Designing a helical minibinder against a CheW-like domain

The site on this CheW-like domain-containing protein from Pseudomonadota posed a mixed chemical problem: a binder had to cover a surface made largely of aliphatic side chains while accommodating the charged and hydrogen-bonding groups among them. All structures and binding effects described here were computed, and none was measured.

Target sequence: MSEPALHLIGSLGDRGVLFDAAQVKAVIDVGEIVPAPGAAPAVRGLTALRSRVVTVIDSWQVLGLPAPDGERRRAVITSVEGQLYAVLVDGMEDVAPVEVAPLAPGVAVGDRWSAVAAGSAVRDGQPMLVIDLPRLVSRVA

Starting binder, 69 residues: NEEIKRLLEATREEKEDIKANIESKEKKLEEAEDEDDEEVKMARRYYRLAKSRLEFFDPFEEYLEEQLQ

The two are predicted to dock like this:
């Protein structure tokens, strides 16, 4: 029998989140972000990663969350259709196998979160949402 | 700076990749039979994103060209 899939464990707003490791290319602290005038509100700008240009996503705008008080530079790198995106997060804590379940029908998380959530889990008594990075990226524009 | 030249080349290549993604999505959306199909809805979201990205890659390319002055 296969073991539970490896997930990156982190936070967005006041909520614990999980990312399936298979969707993650890297976790970085983003350097200089060049603003992108005319871009969608959830696009913070562009940054360089090695020899690639990466679109930096304001996760709080996508999810309808208040902007964080301080600077956020931690990001999860994902590739969607060959294009690289840096998804900003409040924090990243750990990487571990996690048993995940579909979202329970009776658990209301709101329209914005449900649009990007792939499932849920409980870790040390704390409810967590599994974020599907391709879906989150699809909600930027 | 040689690093800025590499980024400029990467930006130009990315623009070509974005254009190719737009064309691919246009073909997929033309062939779609059910606009309420979830895969069609996702393709439309990626199409809008690709078009939006292409538009702001032009100012980014100009910014990099200015850095070579």
């Amino acid at each position: 029998m296969s073991e539970p899939a490896l997930h990156l464990i982190g936070s967005l707003g006041d909520r614990g989140v999980l990312f399936d490791a298979a969707q993650v290319k890297a976790v970085i602290d983003v350097g200089e972000i060049v603003p992108a005038p005319g871009a969608a509100p959830a696009v913070r700008g562009l940054t360089a990663l090695r020899s690639r240009v990466v679109t930096v996503i304001d996760s709080w705008q996508v999810l309808g969350l208040p902007a964080p008080d301080g600077e956020r530079r931690r990001a999860v790198i994902t590739s969607v259709e060959g294009q690289l995106y840096a998804v900003l997060v409040d924090g990243m804590e750990d990487v571990a196998p996690v048993e995940v379940a579909p979202l329970a029908p009776g658990v209301a998380v709101g329209d914005r979160w449900s649009a990007v959530a792939a499932g849920s889990a409980v870790r040390d008594g704390q409810p967590m949402l599994v974020i599907d990075l391709p879906r989150l990226v699809s909600r930027v524009a | 700076n040689e690093e800025i030249k590499r980024l400029l080349e990467a930006t130009r290549e990315e623009k070509e990749d974005i254009k190719a993604n737009i064309e691919s999505k246009e073909k997929k959306l033309e062939e779609a039979e059910d606009e309420d199909d979830e895969e069609v809805k996702m393709a439309r979201r990626y199409y809008r994103l690709a078009k939006s990205r292409l538009e702001f890659f032009d100012p980014f390319e100009e910014y990099l060209e200015e850095q070579l002055q």

The binder's second helix supplied most of the starting interface, laying hydrophobic side chains on either side of Arg53, which hydrogen-bonded to target Thr55, Gln83 and Tyr85. The first helix added salt bridges to target Arg52 and Glu81. Every mutation was made in the binder, and each variant was compared with the template, the best design up to that point.

1. Glu39Asp shortened an acidic side chain on the second helix that had no persistent contact with the target. The prediction was essentially unchanged, and the template was kept. Aspartate found no partner either, as might be expected away from the interface.

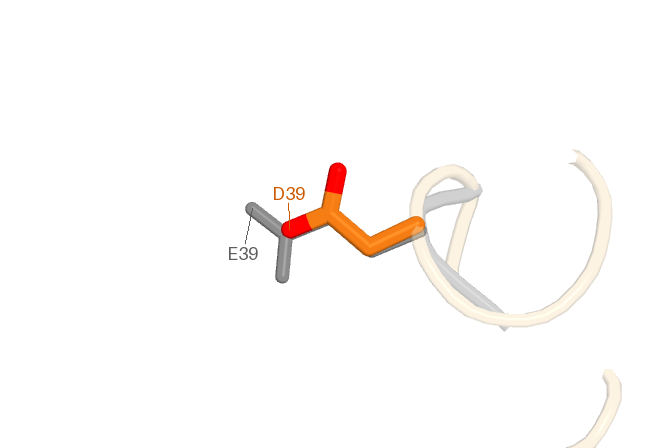
Glu39Asp, with no target residue near enough to draw; close-ups show the old side chain in gray, the new in orange and target residues in blue. The close-ups each come from a single predicted structure, whose polar contacts are dashed; the text counts only contacts that most of the models share.

2. Lys5Glu/Arg48Lys changed a lysine with no lasting target contact and an arginine that grazed target Ala141. The pair ranked better and became the template. Lys48 packed against Ala141, while Glu5 stayed out of contact. Either the closer fit or the more negative overall charge may have helped.

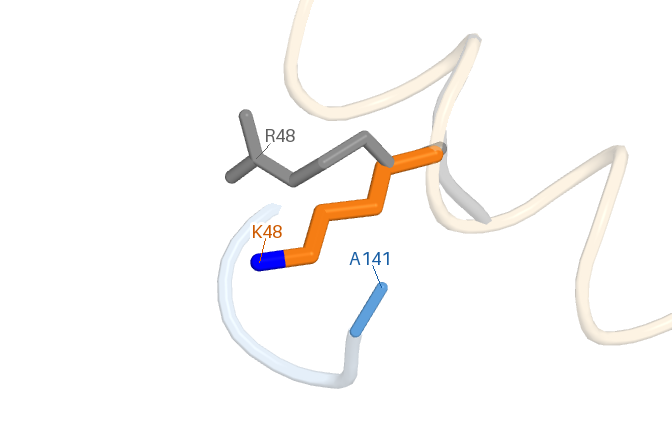
Arg48Lys beside target Ala141.

3. Asp17Pro/Leu49Gly replaced an aspartate that brushed target Gln83 and a leucine seated among target Tyr85, Val137, Val140 and Ala141. The variant ranked far worse, and no bound arrangement could be modelled reliably. Proline and glycine both tend to destabilize helices, and glycine also removed a hydrophobic side chain, so either mutation could have been responsible.

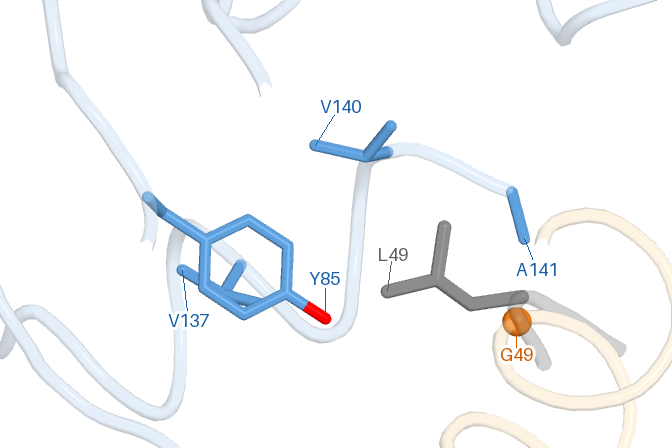
Leu49Gly with target Tyr85, Val137, Val140 and Ala141.

4. Phe57Trp enlarged a ring that rested on target Leu46 and Val53. The predicted effect was strongly negative. The complex was too uncertain for new contacts to be read, but the indole may have been too large for the space phenylalanine occupied.

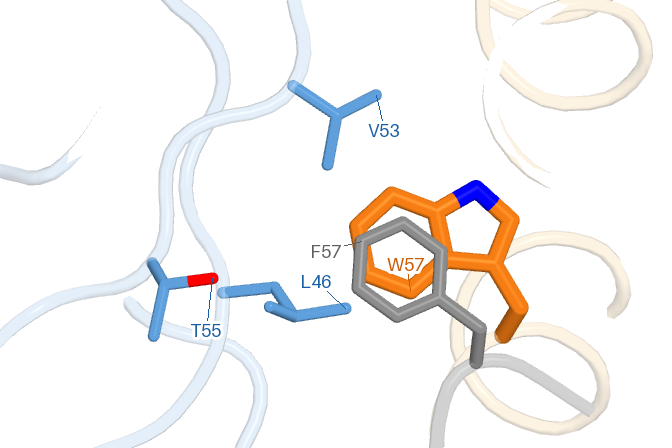
Phe57Trp with target Leu46, Val53 and Thr55.

5. Phe60Tyr added a hydroxyl to the ring covering target Val34, Leu46 and Val53. It ranked about level with the template and was not retained. Tyrosine covered the same residues, although binder Tyr63 lost its contact with target Val34. The hydroxyl seemed to be tolerated without adding anything.

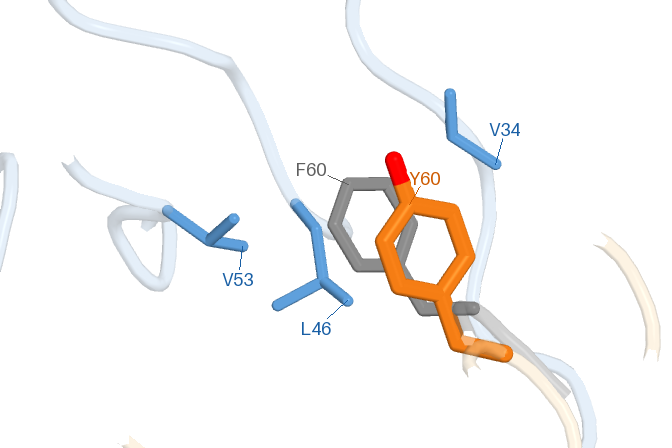
Phe60Tyr with target Val34, Leu46 and Val53.

6. Glu14Gln neutralized a first-helix residue that formed a salt bridge with target Arg52 and a hydrogen bond with target Gln83. This variant was predicted to bind more tightly and was carried forward. Glutamine hydrogen-bonded to both, and also packed against target Val53 and bonded to its backbone. Binder Leu7, Ile18 and Asn21 gained contacts too. An amide can donate hydrogen bonds as well as accept them, which probably outweighed the lost ion pair.

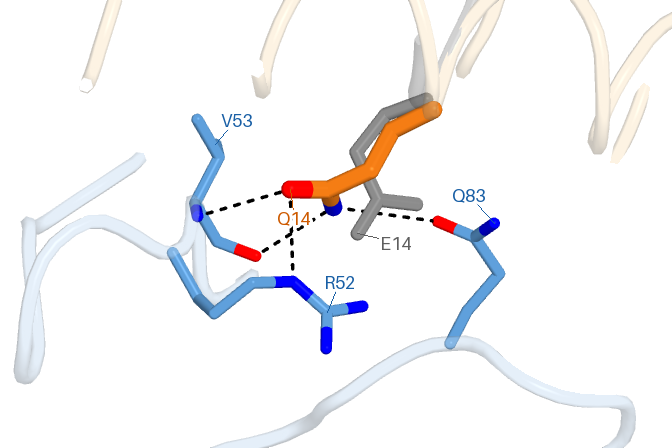
Glu14Gln with target Arg52, Val53 and Gln83.

7. Phe56Tyr put a hydroxyl on the ring lying against target Ala36, Ala39, Val43 and Leu46. It came out ahead in the prediction and joined the template. Tyrosine kept that packing and reached target Thr55 with a hydrogen bond, the likely source of the gain, although binder Leu7 lost touch with target Arg52.

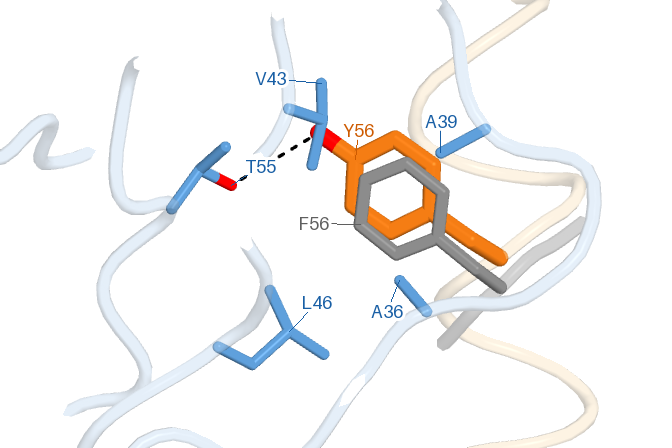
Phe56Tyr with target Ala36, Ala39, Val43, Leu46 and Thr55.

8. Tyr46Trp replaced a ring that contacted target Val80, Glu81 and Ser138 and hydrogen-bonded to the backbone of target Pro134. Predicted binding was weaker. Tryptophan packed against all of these but made no hydrogen bond. Either its bulk or the missing bond could have accounted for the loss.

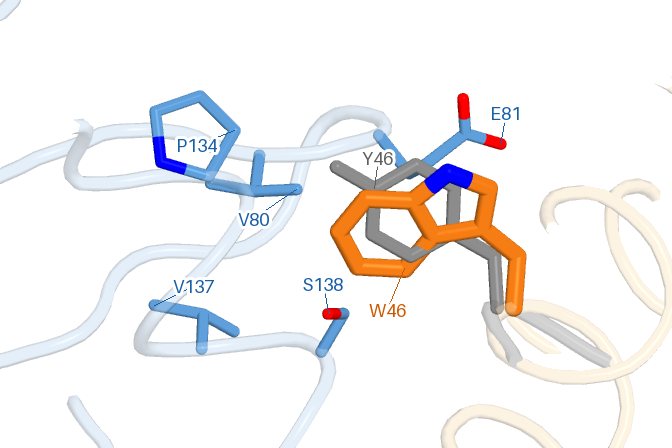
Tyr46Trp with target Val80, Glu81, Pro134, Val137 and Ser138.

9. Gln14Asn shortened the amide side chain that bonded to target Arg52, Gln83 and the Val53 backbone. The variant fell far behind in the prediction. Asparagine only skimmed Val53 and Gln83, and binder Tyr56 lost its bond to target Thr55. With one methylene fewer, the amide apparently could not reach its partners.

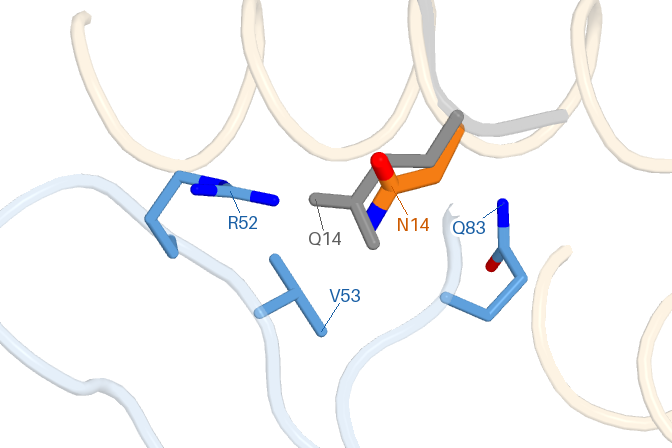
Gln14Asn with target Arg52, Val53 and Gln83.

10. Ala10Gln/Arg45Glu altered an alanine lightly touching target Ser51 and Arg52, and an arginine lying against target Ser138 and the similarly charged Arg139. The pair was predicted to bind much worse. Gln10 packed against Arg52, which binder Gln14 no longer held, and binder Tyr46 lost its backbone hydrogen bond. Glu45 merely grazed Ser138, forming no salt bridge with Arg139. Competition for Arg52 was a plausible cause, though the mutations were not separated.

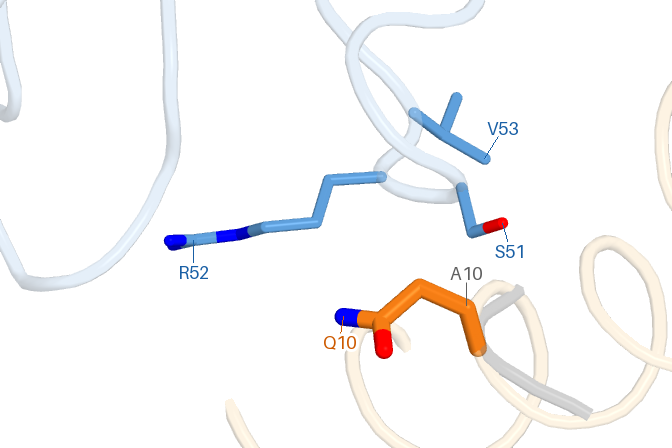
Ala10Gln with target Ser51, Arg52 and Val53.

11. Leu49Glu/Tyr56Phe put a charge where leucine met target Val137, Val140 and Ala141, and removed the hydroxyl bonded to target Thr55. The result ranked far worse. Glu49 hydrogen-bonded to target Tyr85 and touched Ala141 but left the valines, while Phe56 kept its nonpolar contacts without reaching Thr55. Reversing the earlier gain presumably cost something, and a carboxylate in a hydrophobic patch probably added to it.

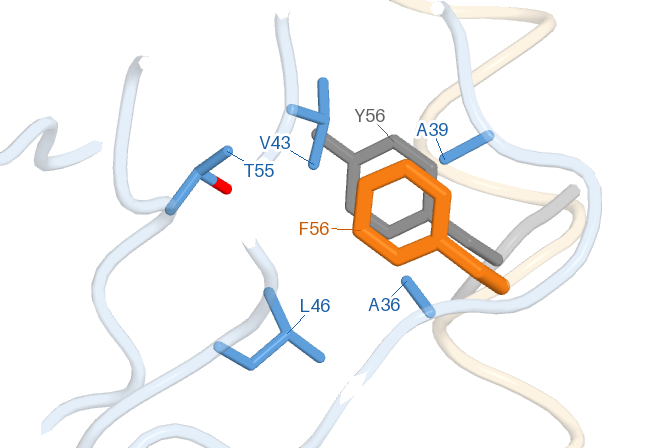
Tyr56Phe with target Ala36, Ala39, Val43, Leu46 and Thr55.

12. Ala10Glu/Asp17Tyr enlarged residues in glancing contact with the target, the first at Ser51 and Arg52, the second at Gln83. The predicted effect was large and negative. Glu10 formed a salt bridge with Arg52 and Tyr17 bonded to the backbone of target Glu81, but binder Gln14 lost its bonds to target Arg52 and Val53. As in variant 10, a longer residue at position 10 may have displaced interactions worth more than its own.

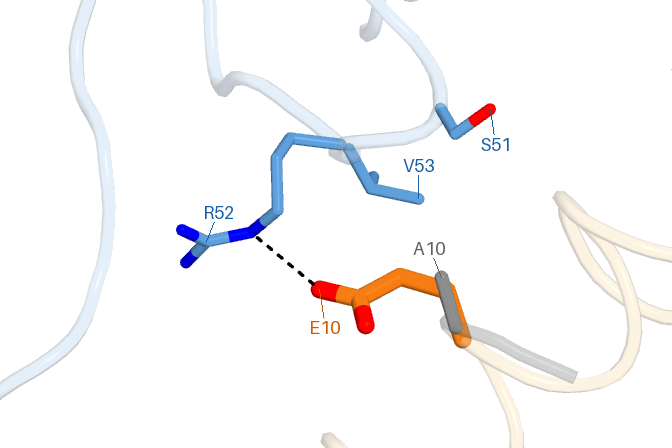
Ala10Glu with target Ser51, Arg52 and Val53.

13. Ala43Thr/Ser52Met changed an alanine without a regular target partner and a serine just within reach of target Ala40 and Ala141. Predicted to bind better, this became the template. Methionine spread across target Ala39, Ala40, Val43 and Ala141, whereas Thr43 made no lasting contact. The added hydrophobic coverage was the likelier explanation, but Met52 was not tested alone.

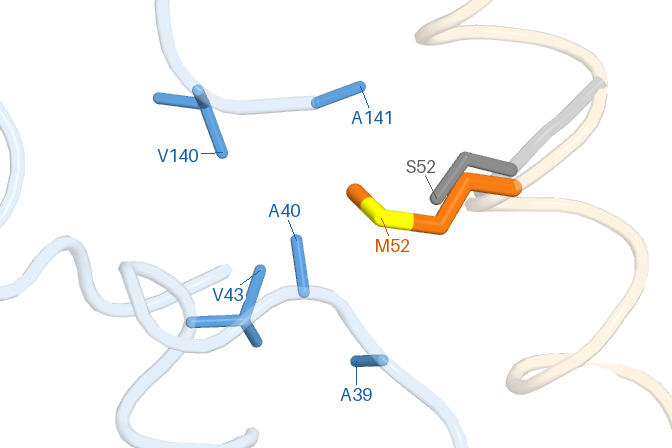
Ser52Met with target Ala39, Ala40, Val43, Val140 and Ala141.

14. Met42Tyr placed a ring where methionine lay along target Arg135 and Ser138. Binding was predicted to be much weaker. Tyrosine exchanged that packing for a hydrogen bond to Arg135, and a bond between binder Arg6 and target Ser51 disappeared. The rigid ring perhaps followed this surface less well than a flexible chain.

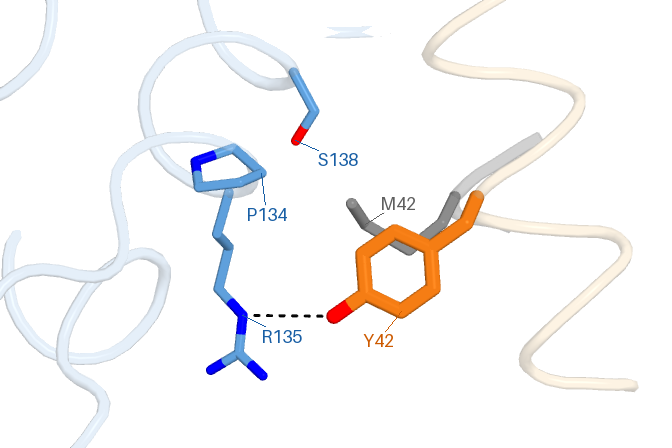
Met42Tyr with target Pro134, Arg135 and Ser138.

15. Asn21Leu/Tyr56Ile replaced an asparagine bonded to the backbone of target Glu81 and the tyrosine bonded to target Thr55. The pair ranked better, and both mutations entered the template. Leu21 packed against target Glu81 and Gln83, Ile56 against target Ala36, Ala39 and Leu46, and binder Phe57 regained contact with Leu46. Hydrogen bonds were lost at both mutated positions, and also from binder Arg6 to target Ser51 and binder Gln14 to target Gln83. Better nonpolar fit may have compensated, though neither mutation could be credited separately.

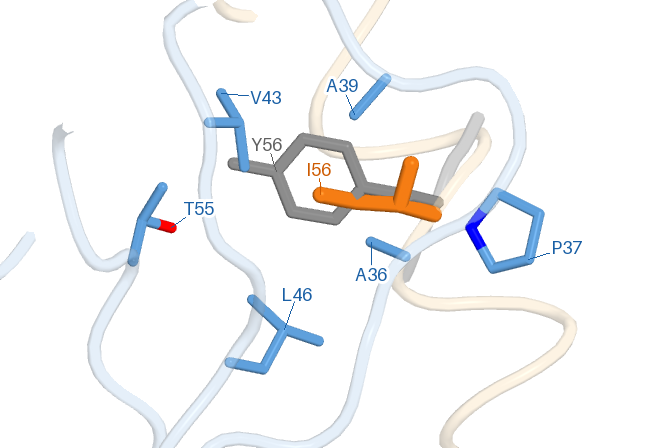
Tyr56Ile with target Ala36, Pro37, Ala39, Val43, Leu46 and Thr55.

16. Tyr46Leu removed the ring that touched target Val80, Glu81 and Ser138 and bonded to the Pro134 backbone. The prediction hardly moved, so tyrosine stayed. Leucine touched only Ser138, while binder Arg45 and Lys48 gained hydrogen bonds to target Ser138 and the Ala141 backbone, respectively. The tyrosine's bond thus looked replaceable, pointing to bulk as tryptophan's problem in variant 8.

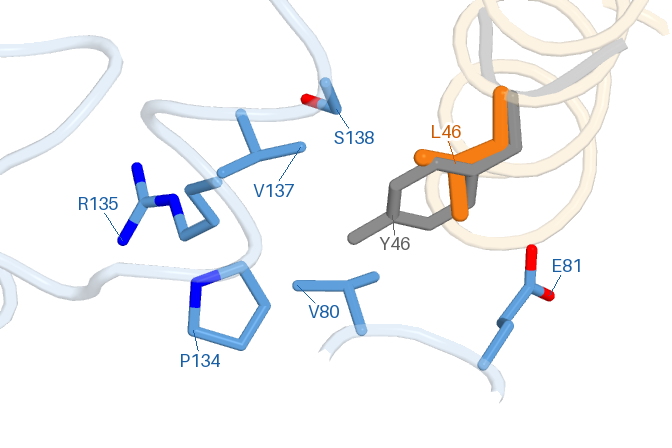
Tyr46Leu with target Val80, Glu81, Pro134, Arg135, Val137 and Ser138.

17. Arg45Gly deleted the side chain lying against target Ser138 and Arg139. The predicted effect was roughly neutral, leaving the template unchanged. Glycine scarcely reached Ser138, and binder Tyr46 picked up target Val137. Relief of repulsion from Arg139 may have offset the lost packing.

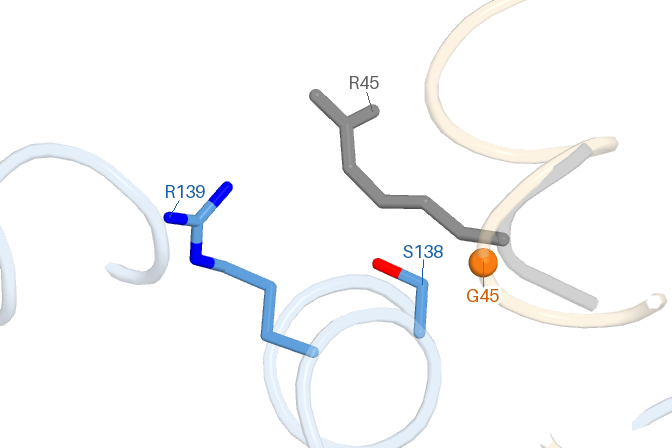
Arg45Gly with target Ser138 and Arg139.

18. Lys25Glu/Leu49Gly reversed the charge paired with target Glu81 and removed the leucine packed among target Tyr85, Val137, Val140 and Ala141. The variant came out far behind in the prediction. Glu25 now faced a like charge and Gly49 only brushed Ala141, although binder Ile18 and Met52 gained contacts. Repulsion and lost hydrophobic burial could both have contributed.

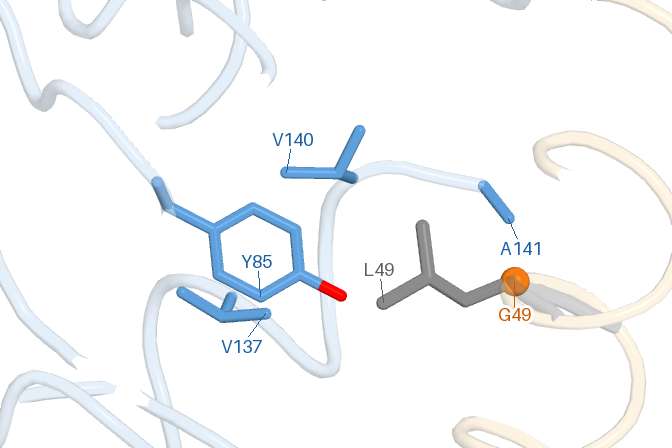
Leu49Gly with target Tyr85, Val137, Val140 and Ala141.

19. Gln14Met substituted a nonpolar chain of similar length for the amide bonded to target Arg52 and the Val53 backbone. It ranked worse. Methionine kept only the packing on Val53, while binder Lys48 gained a bond to the backbone of target Ala141. Together with the asparagine result, this suggested that position 14 needed both reach and hydrogen bonding.

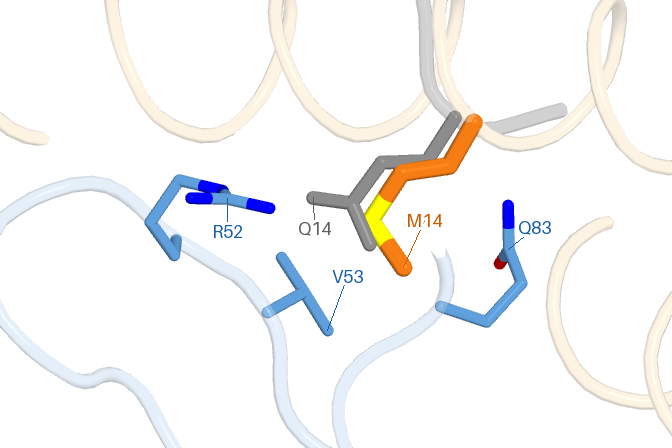
Gln14Met with target Arg52, Val53 and Gln83.

The best design overall was variant 15, carrying Lys5Glu/Glu14Gln/Asn21Leu/Ala43Thr/Arg48Lys/Ser52Met/Phe56Ile relative to the start. It ranked far better than the starting binder, and its interface was predicted with confidence.

Final sequence: NEEIERLLEATREQKEDIKALIESKEKKLEEAEDEDDEEVKMTRRYYKLAKMRLEIFDPFEEYLEEQLQ

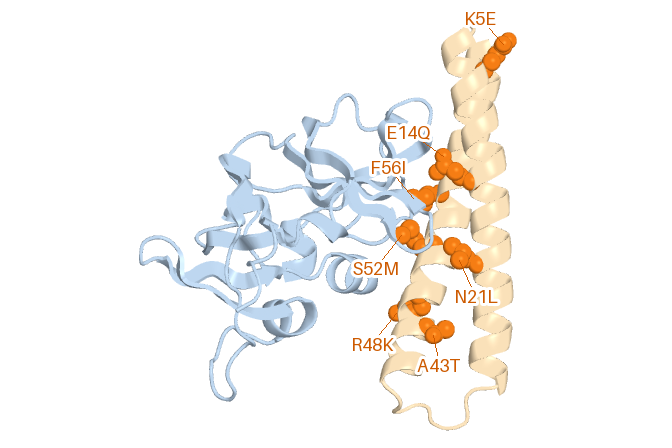
The final complex, with the target in pale blue, the binder in pale orange and side chains that differ from the start as orange spheres.

Against this target, the predictions favored a second helix with a hydrophobic face of well-matched size. Binder Leu49 covered target Tyr85, Val137, Val140 and Ala141, binder Met52 and Ile56 covered the loop around target Ala39, and binder Phe57 and Phe60 covered target Leu46 and Val53. Binder Arg53 kept its hydrogen bonds in the middle of this face, although it was never varied. Methionine was preferred to tyrosine at position 42, whereas position 46 accepted tyrosine or leucine, position 60 accepted phenylalanine or tyrosine, and Arg45 appeared dispensable. At position 56, tyrosine outranked phenylalanine, and isoleucine was tried only alongside Leu21.

On the first helix, the predictions favored glutamine at position 14, bridging target Arg52 and the Val53 backbone, with binder Leu21 and Lys25 meeting target Glu81. They disfavored tryptophan at 46 or 57 and a shorter or nonpolar residue at 14. On the less direct evidence of paired mutations, they also argued against glycine or glutamate at 49, proline at 17, an acid at 25, and long side chains at 10 that could compete with Gln14.